Antibody Fv designs against a DUF59 domain-containing protein

The target was a DUF59 domain-containing protein from Chloroflexota.

Target sequence: MDNKDAIIEAINNVEHPAIAASLVDLGMVRDVEYQPEDQSVTLTLVLPFANILEHVRDYMVNSLYLAIQGAGGELVSVSLAQMTDEERQVFLQMEQENWRQ

Starting Fv, numbered sequentially along each chain: VH: EVQLQESGPSLVKPSQTLSLTCSVTGDLLKSGFWSWIRKFPGNKLEYMGYISVNGSTYYHPSLKSRISITRDTSKNQYYLQLNSVTTEDTATYYCASLLLAVWGAGTTVTVSS VL: DIVLTQSPATLSVTPGDSVSLSCRASQSVDELLHWYQQKSHESPRLLIKYASFRISGIPSRFSGSGSGTDFTLSINSVETEDFGMYFCQQFYSDSITFGGGTKLEIK

Predicted structure:
């Protein structure tokens, strides 16, 4: 029995540090790959802007790492991508509706 | 509704340490990044730094040798310490969320003999 | 440090006038620039995020434009409640800085 379902659930529960929403719901995580042989995980972190504040980006990567580790996996690679204009508009609407205020 | 409130002394003597408290209500300090900003006489703003959920800090390079930002999650408070103050540190000090959408009311600190 | 230069320092207008406030960055900050309003005895209020996206609840007479190094906040038909200070702020990469501010005052 592999741990894939537990790892996916853990990823789904990771929240943005400044927005009251999960990274997945914000459209910020895709291309999750799990290797059952060594429980390694790779994924893509999708950013609304390429040069967002580095400490916020690094926090999100670390949050994903800790969540995956707690579920029995090991995050070994994170690719970065930029949202399309359409994805960004959805993100900005969700950001506006879910600010931590 | 998240609310932030600064507290601390209004007068500090040169060479002393300025210590301020930010009390957070309506959200948990452990969920986010929490900032200190100051506004000088003449209406100039300076971003001083933040503390993250895991206790990591960022400090503006001009303040790095004198500033410390810490927290107490059990009290839902975070703190500013600024060492070796001079009259140039006279300002209104604000706590705020990292993206600066929520600000405290501000507290004015005068550094004077 | 990325320096943000706001101009003019003071802008005196009559209610009903339309105005533009400038913010210029010492290097490109892409679209990573916010605009704030601060009225007397109040904390700053976020108006525009990411150069051009108006915050919910901000009147439509406020708009932002620009990218890279040149940014503009426009106020069509200034109202009496709009007088106060306006600041730009960037958060490009590993830096957070504010502009020097523009005071919008009644003529």
């Amino acid at each position: 029995m592999d741990n894939k379902d537990a790892i996916i659930e853990a990823i789904n529960n990771v929240e943005h540090p400044a927005i009251a929403a999960s990274l997945v719901d914000l459209g910020m995580v895709r291309d999750v790959e799990y290797q059952p042989e060594d429980q390694s995980v790779t994924l893509t972190l999708v950013l609304p802007f390429a040069n967002i504040l580095e400490h916020v980006r690094d926090y999100m990567v670390n949050s994903l790492y800790l969540a995956i580790q707690g579920a029995g996996g090991e995050l070994v690679s994170v690719s970065l991508a930029q949202m399309t204009d359409e994805e960004r508009q959805v993100f900005l609407q969700m950001e506006q509706e879910n600010w931590r205020q | 509704e998240v609310q932030l409130q600064e507290s601390g002394p209004s007068l500090v003597k040169p060479s002393q340490t300025l210590s301020l408290t930010c009390s957070v209500t309506g959200d948990l300090l452990k969920s986010g990044f929490w900032s200190w900003i100051r506004k000088f006489p003449g209406n100039k703003l300076e971003y001083m730094g933040y503390i993250s959920v895991n206790g990591s800090t960022y400090y503006h390079p001009s303040l790095k040798s004198r500033i410390s930002i810490t927290r107490d999650t059990s009290k839902n408070q975070y703190y500013l310490q600024l060492n070796s103050v001079t009259t140039e540190d006279t300002a209104t000090y604000y706590c705020a969320s990292l993206l600066l959408a929520v600000w405290g009311a501000g507290t004015t600190v005068t550094v004077s003999s | 440090d990325i320096v943000l230069t706001q101009s003019p320092a003071t802008l005196s207008v009559t209610p009903g006038d339309s105005v533009s406030l400038s913010c210029r960055a010492s290097q490109s900050v892409d679209e990573l620039l916010h605009w704030y309003q601060q009225k007397s005895h109040e904390s700053p209020r976020l108006l525009i995020k990411y150069a051009s996206f108006r915050i919910s609840g901000i009147p439509s007479r406020f708009s932002g434009s620009g990218s890279g190094t040149d940014f503009t906040l426009s106020i069509n038909s200034v109202e009496t409640e709009d007088f106060g200070m306006y600041f730009c702020q960037q958060f490009y990469s590993d830096s957070i800085t504010f502009g020097g501010g523009t005071k919008l005052e009644i003529k």

All structures and outcomes described here came from model predictions, and none was measured in an experiment.

The first design combined heavy Val102→Trp with light Leu32→His and was far inferior to the starting Fv by the score. Heavy Val102 had rested against target Gln101, and light Leu32 against target Phe49 and Asn51. The mutant could not be placed reliably on the target, so there were no new contacts to interpret and neither mutation could be singled out. The starting Fv remained the running best.

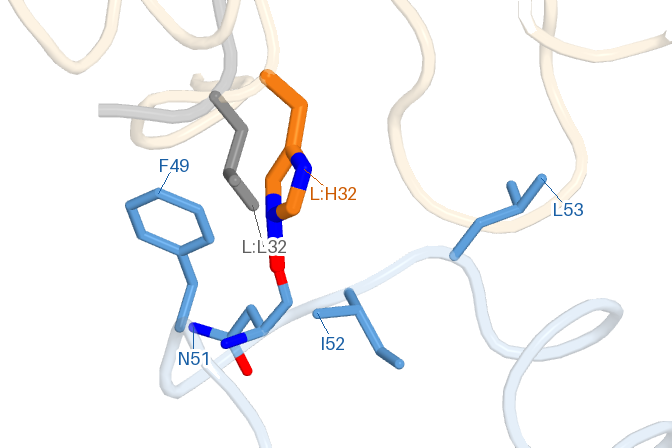
Light Leu32→His near target Phe49, Asn51, Ile52 and Leu53, with the old side chain gray, the new one orange and target residues blue. In every panel, a dashed line is a polar contact in that particular model; a bond that most other predictions lack is treated as absent in the text.

Light Phe53→Val left the score essentially unchanged and was not kept. In CDR-L2, the phenylalanine had packed against target Gln89 and Leu92, whereas valine only grazed Leu92. Giving up that packing cost little, which suggested that the aromatic ring was dispensable.

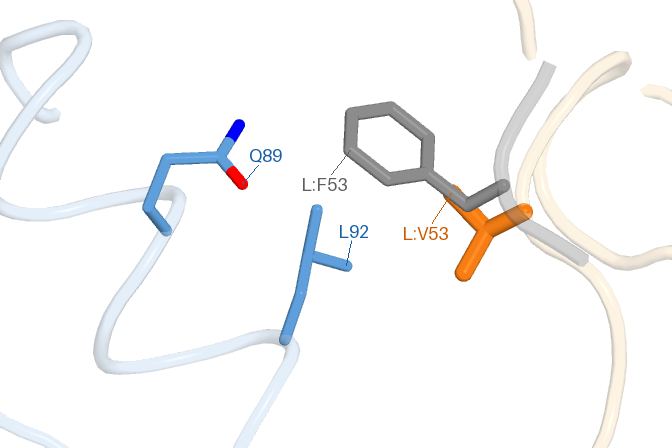
Light Phe53→Val beside target Gln89 and Leu92.

With light Ser95→Pro, the design was superior by the score and became the running best. The serine had only brushed target Leu53, and proline made no consistent contact. Nearby, light Tyr92 gained a backbone hydrogen bond to target Asn51, while light Asp30 lost its bond to that residue and heavy Val2 left target Gln101. Proline restricts the backbone, so it may have steadied CDR-L3 in a useful shape.

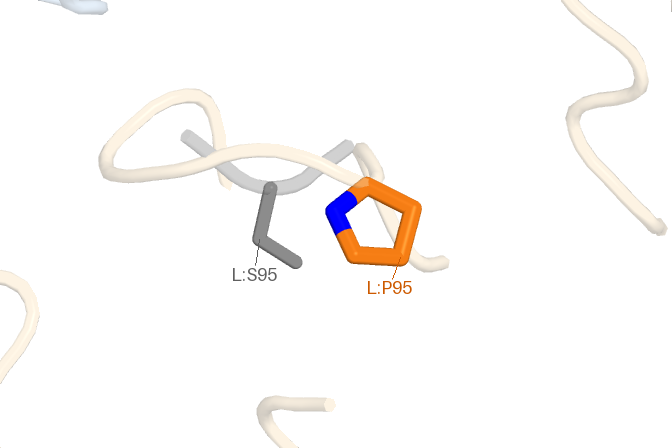
Light Ser95→Pro, with no target residue near enough to draw.

Light Leu32→His, this time alone, scored as inferior to the running best and was dropped. Histidine preserved the CDR-L1 packing on target Phe49 and Asn51 and added a hydrogen bond to the Asn51 backbone, although light Tyr50 lost its bond to target Glu95. A nonpolar side chain probably suited the Phe49 ring better, since a polar group must shed water to pack there.

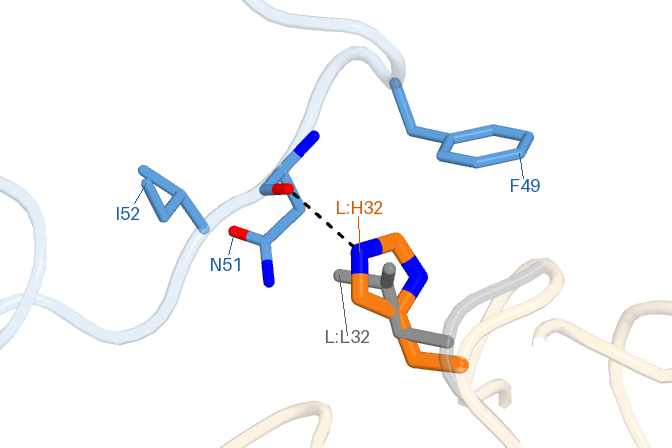
Light Leu32→His beside target Phe49, Asn51 and Ile52.

Heavy Leu100→Phe together with light Phe53→Thr gave a design that was inferior by the score, and neither was retained. Heavy Leu100, in CDR-H3, had lain against target Ala18 and Trp99, but phenylalanine held no lasting contact. Light Thr53 kept only a trace of the packing on target Leu92. Because the similarly sized valine had been tolerated at light 53, the heavy mutation was the likelier cause, though it was not tested alone.

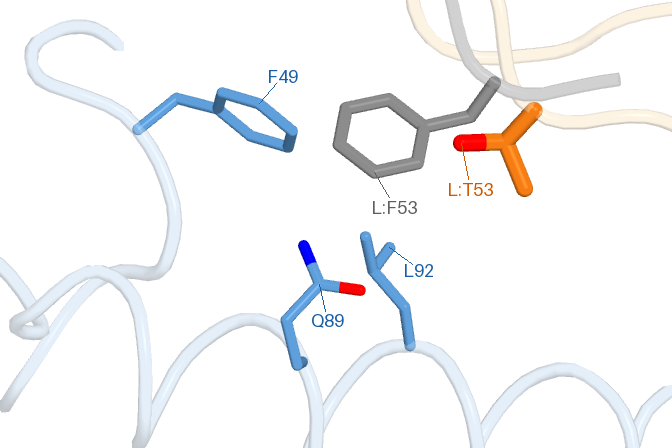
Light Phe53→Thr near target Phe49, Gln89 and Leu92.

Pairing heavy Phe33→Tyr with light Tyr92→Ser proved far inferior by the score, leaving the running best unchanged. Heavy Phe33 had packed among target Pro17, His55, Val56 and Tyr59. Light Tyr92 had both packed on target Asn51 and formed a backbone hydrogen bond with it. No dependable pose emerged for the mutant. Either a hydroxyl in a largely nonpolar patch or the loss of the light-chain ring could have been responsible.

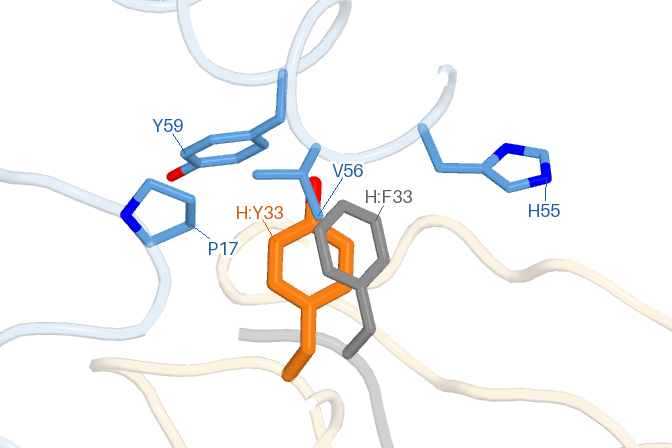
Heavy Phe33→Tyr among target Pro17, His55, Val56 and Tyr59.

Heavy Tyr50→Arg was far inferior to the running best by the score and was discarded. The CDR-H2 tyrosine had packed against target His55, and with arginine the model found no convincing placement for the Fv. A flexible, charged side chain was probably a poor substitute for a flat ring against that histidine.

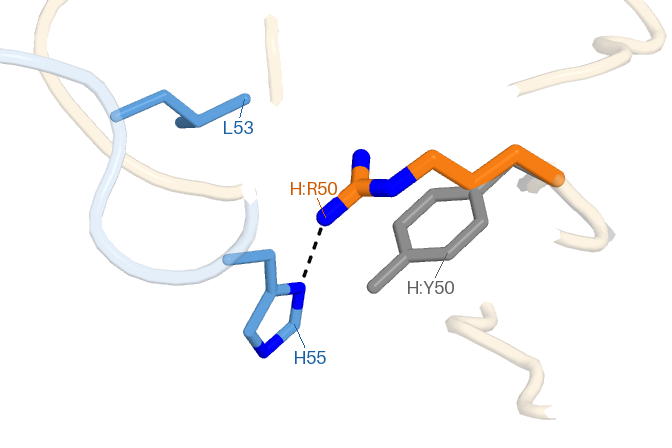
Heavy Tyr50→Arg near target Leu53 and His55.

The design carrying heavy Gly32→Thr and light Phe91→Ala was superior by the score, and both mutations passed into the running best. Heavy Gly32 had formed a backbone-to-backbone hydrogen bond with target Pro17, which threonine only skimmed. Light Ala91 likewise retained little of the phenylalanine's packing on target Leu53. Gains appeared elsewhere: heavy Leu100 formed a backbone hydrogen bond to target Gln101, heavy Val2 returned to Gln101, and light Phe53 reached target Gln96. Against that, heavy Phe33 left target Pro17, and light Tyr50 and Tyr92 lost their hydrogen bonds. The Fv may have settled differently on the target, but the contacts did not show which mutation helped.

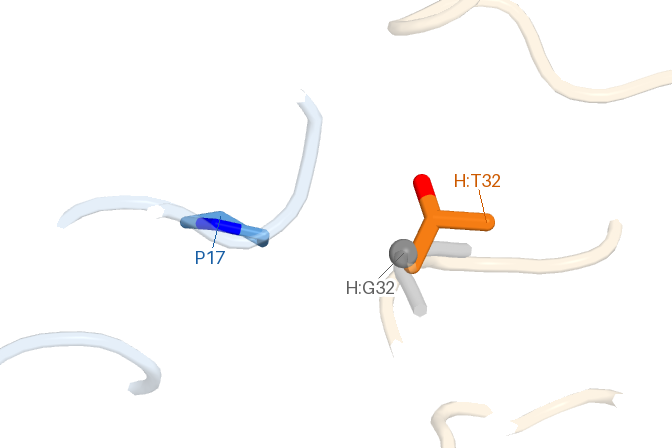
Heavy Gly32→Thr beside target Pro17.

Heavy Thr32→Tyr came out far inferior by the score, so threonine stayed. Despite its size, tyrosine touched target Pro17 as lightly as threonine had. Light Tyr92 regained its bond to target Asn51, but CDR-H3 lost ground. Heavy Leu99 gave up its packing on target Pro17 and its backbone hydrogen bond to target Trp99, and heavy Leu100 came off target Arg100. The bulky ring may have disturbed that neighboring loop.

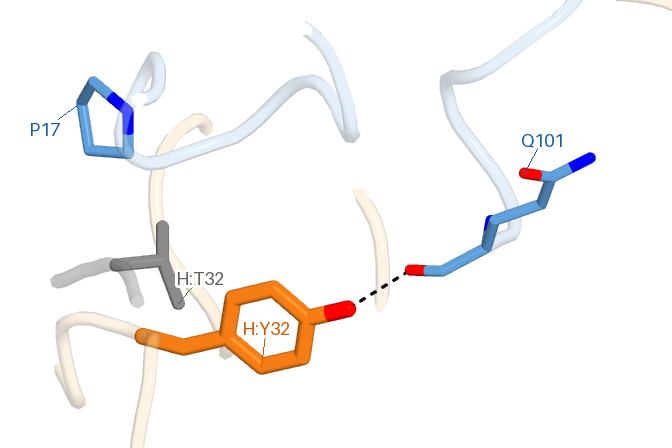
Heavy Thr32→Tyr near target Pro17 and Gln101.

By the score, heavy Leu99→Ser was inferior to the running best, which kept its leucine. That residue had packed on target Pro17, Ala18 and Val56 and made a backbone hydrogen bond to target Trp99. Serine merely lay against Trp99, and adjacent heavy Leu100 lost contact with target Ala18, Arg100 and Gln101. Restored contacts from heavy Phe33, light Tyr50 and light Tyr92 did not compensate. Serine was presumably too small and polar to fill this hydrophobic patch.

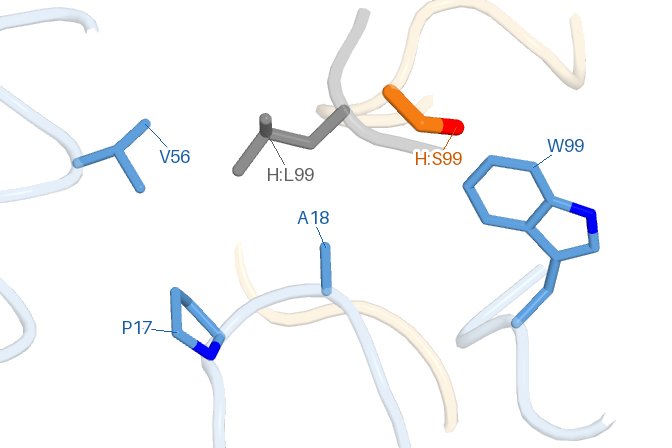
Heavy Leu99→Ser among target Pro17, Ala18, Val56 and Trp99.

Heavy Phe33→Trp produced a far inferior design by the score and was set aside. Tryptophan kept the contacts with target His55, Val56 and Tyr59 and added Pro17. However, heavy Leu99 and Leu100 lost their backbone hydrogen bonds to target Trp99 and Gln101, and heavy Val2 also left Gln101. The larger ring may have gained its local packing at the expense of the fit between CDR-H3 and the target's C-terminal tail.

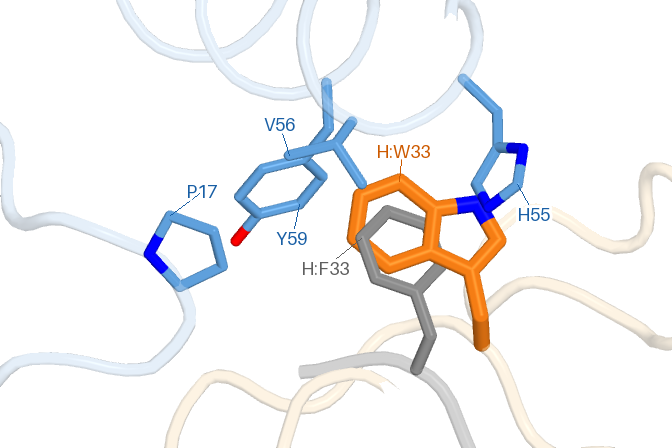
Heavy Phe33→Trp among target Pro17, His55, Val56 and Tyr59.

Light Phe53→Gln was superior by the score and joined the running best. Phenylalanine had packed on target Leu92 and Gln96, while glutamine made only glancing contact with Leu92 and Glu95. Light Tyr50 gained packing and a hydrogen bond with target Glu95, and light Tyr92 recovered its backbone bond to target Asn51. Heavy Val2 and Val102 left target Gln101, and light Arg54 lost a backbone bond to target Gln96. A flexible polar side chain may have suited this edge of the interface better than a ring or the short valine.

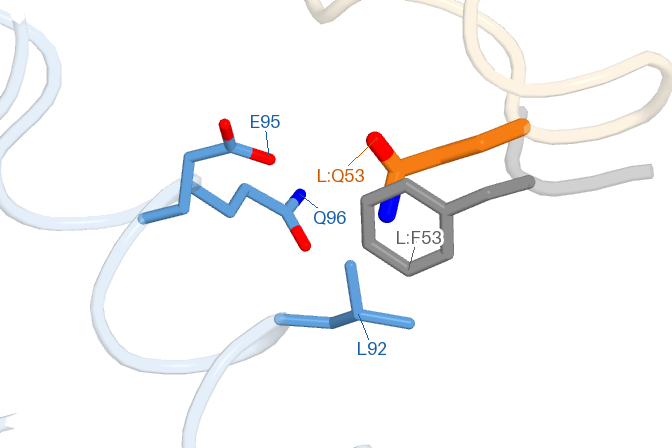
Light Phe53→Gln near target Leu92, Glu95 and Gln96.

Heavy Ser31→His scored as inferior and was not adopted. Serine had made no sustained contact, and histidine only brushed target Pro17 and Arg100. Heavy Val2 and Val102 returned to target Gln101, but heavy Lys30 lost target Arg100, and heavy Thr32 lost the packing it had by then established on target Pro17 and Tyr59. The larger residue seemed to unsettle its CDR-H1 neighbors.

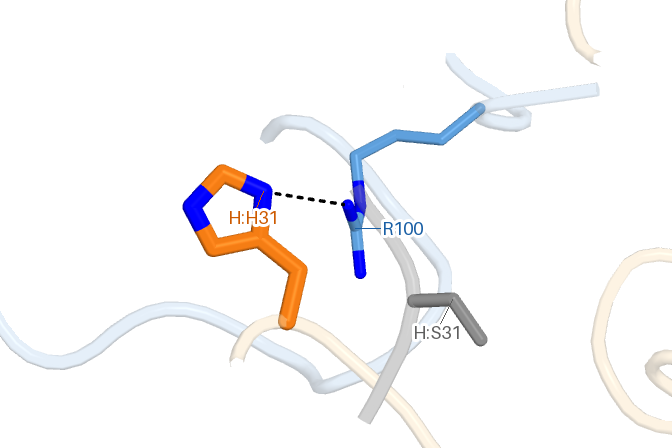
Heavy Ser31→His beside target Arg100.

Combining heavy Ser31→His with light Ile55→Met was far inferior to the running best by the score, and both were dropped. Unlike serine, heavy His31 formed a backbone hydrogen bond to target Arg100, yet heavy Lys30 and Thr32 lost the same contacts as before. Light Met55 packed on target Trp99 just as isoleucine had. The steeper decline than with histidine alone suggested that methionine added a cost in this setting, although its contacts did not explain why.

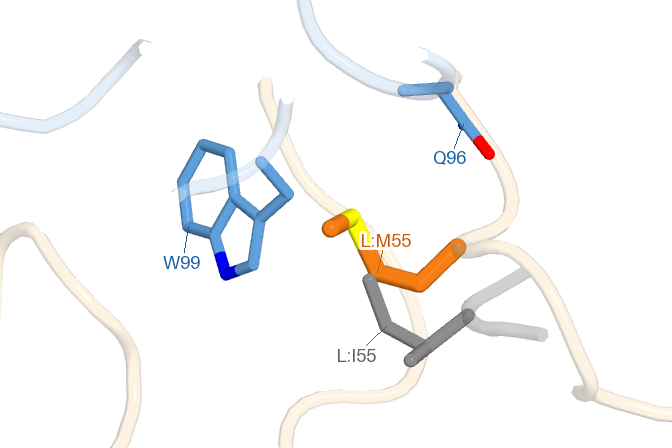
Light Ile55→Met near target Gln96 and Trp99.

Heavy Leu29→Ile was inferior by the score, and the running best stood. Neither residue held a stable contact with the target. Once again, heavy Val2 and Val102 regained target Gln101 while heavy Lys30 and Thr32 lost their packing. Branching closer to the backbone may have altered the shape of CDR-H1.

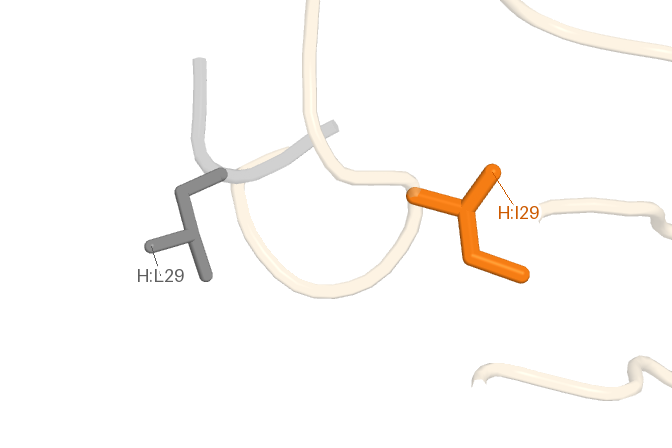
Heavy Leu29→Ile, with the old binder overlaid on the new pose and no target residue close enough to draw.

The best design overall carried heavy Gly32→Thr and light Phe53→Gln, Phe91→Ala and Ser95→Pro. It was far superior to the starting Fv by the score, and its interface was predicted with confidence.

Final Fv: VH: EVQLQESGPSLVKPSQTLSLTCSVTGDLLKSTFWSWIRKFPGNKLEYMGYISVNGSTYYHPSLKSRISITRDTSKNQYYLQLNSVTTEDTATYYCASLLLAVWGAGTTVTVSS VL: DIVLTQSPATLSVTPGDSVSLSCRASQSVDELLHWYQQKSHESPRLLIKYASQRISGIPSRFSGSGSGTDFTLSINSVETEDFGMYFCQQAYSDPITFGGGTKLEIK

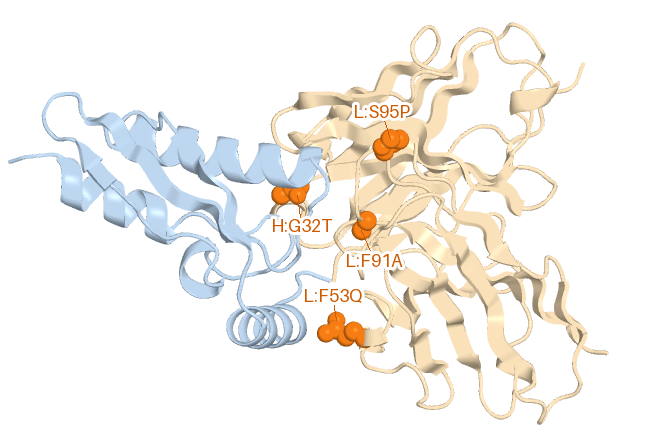
The whole final complex, with the target pale blue, the binder pale orange and side chains that differ from the start shown as orange spheres.

On the heavy chain, the predictions favored nonpolar side chains of the right size: Leu99 against target Pro17, Ala18 and Val56, Phe33 against target His55 and Tyr59, and Tyr50 against His55. Heavy Leu99 and Leu100 also made backbone hydrogen bonds to the target's tail. Heavy 32 did best with a compact residue, and Thr32 ultimately hydrogen-bonded to the backbone of target Pro17.

On the light chain, they favored nonpolar Leu32 against target Phe49, polar Gln53 at the rim and Pro95 within CDR-L3. Light Ile55 packed on target Trp99, and light Tyr92 on target Asn51. Light Lys49 and Tyr50 engaged target Glu95, while light Ser93 and Asp94 hydrogen-bonded to target Glu54, despite the aspartate's like charge. Those four positions were never varied, so their importance remained untested.

The predictions disfavored bulkier rings at heavy 31, 32 and 33, isoleucine at heavy 29, arginine at heavy 50, serine at heavy 99 and histidine at light 32. An extra contact at the mutated position tended not to pay when CDR-H1 or CDR-H3 lost its fit nearby.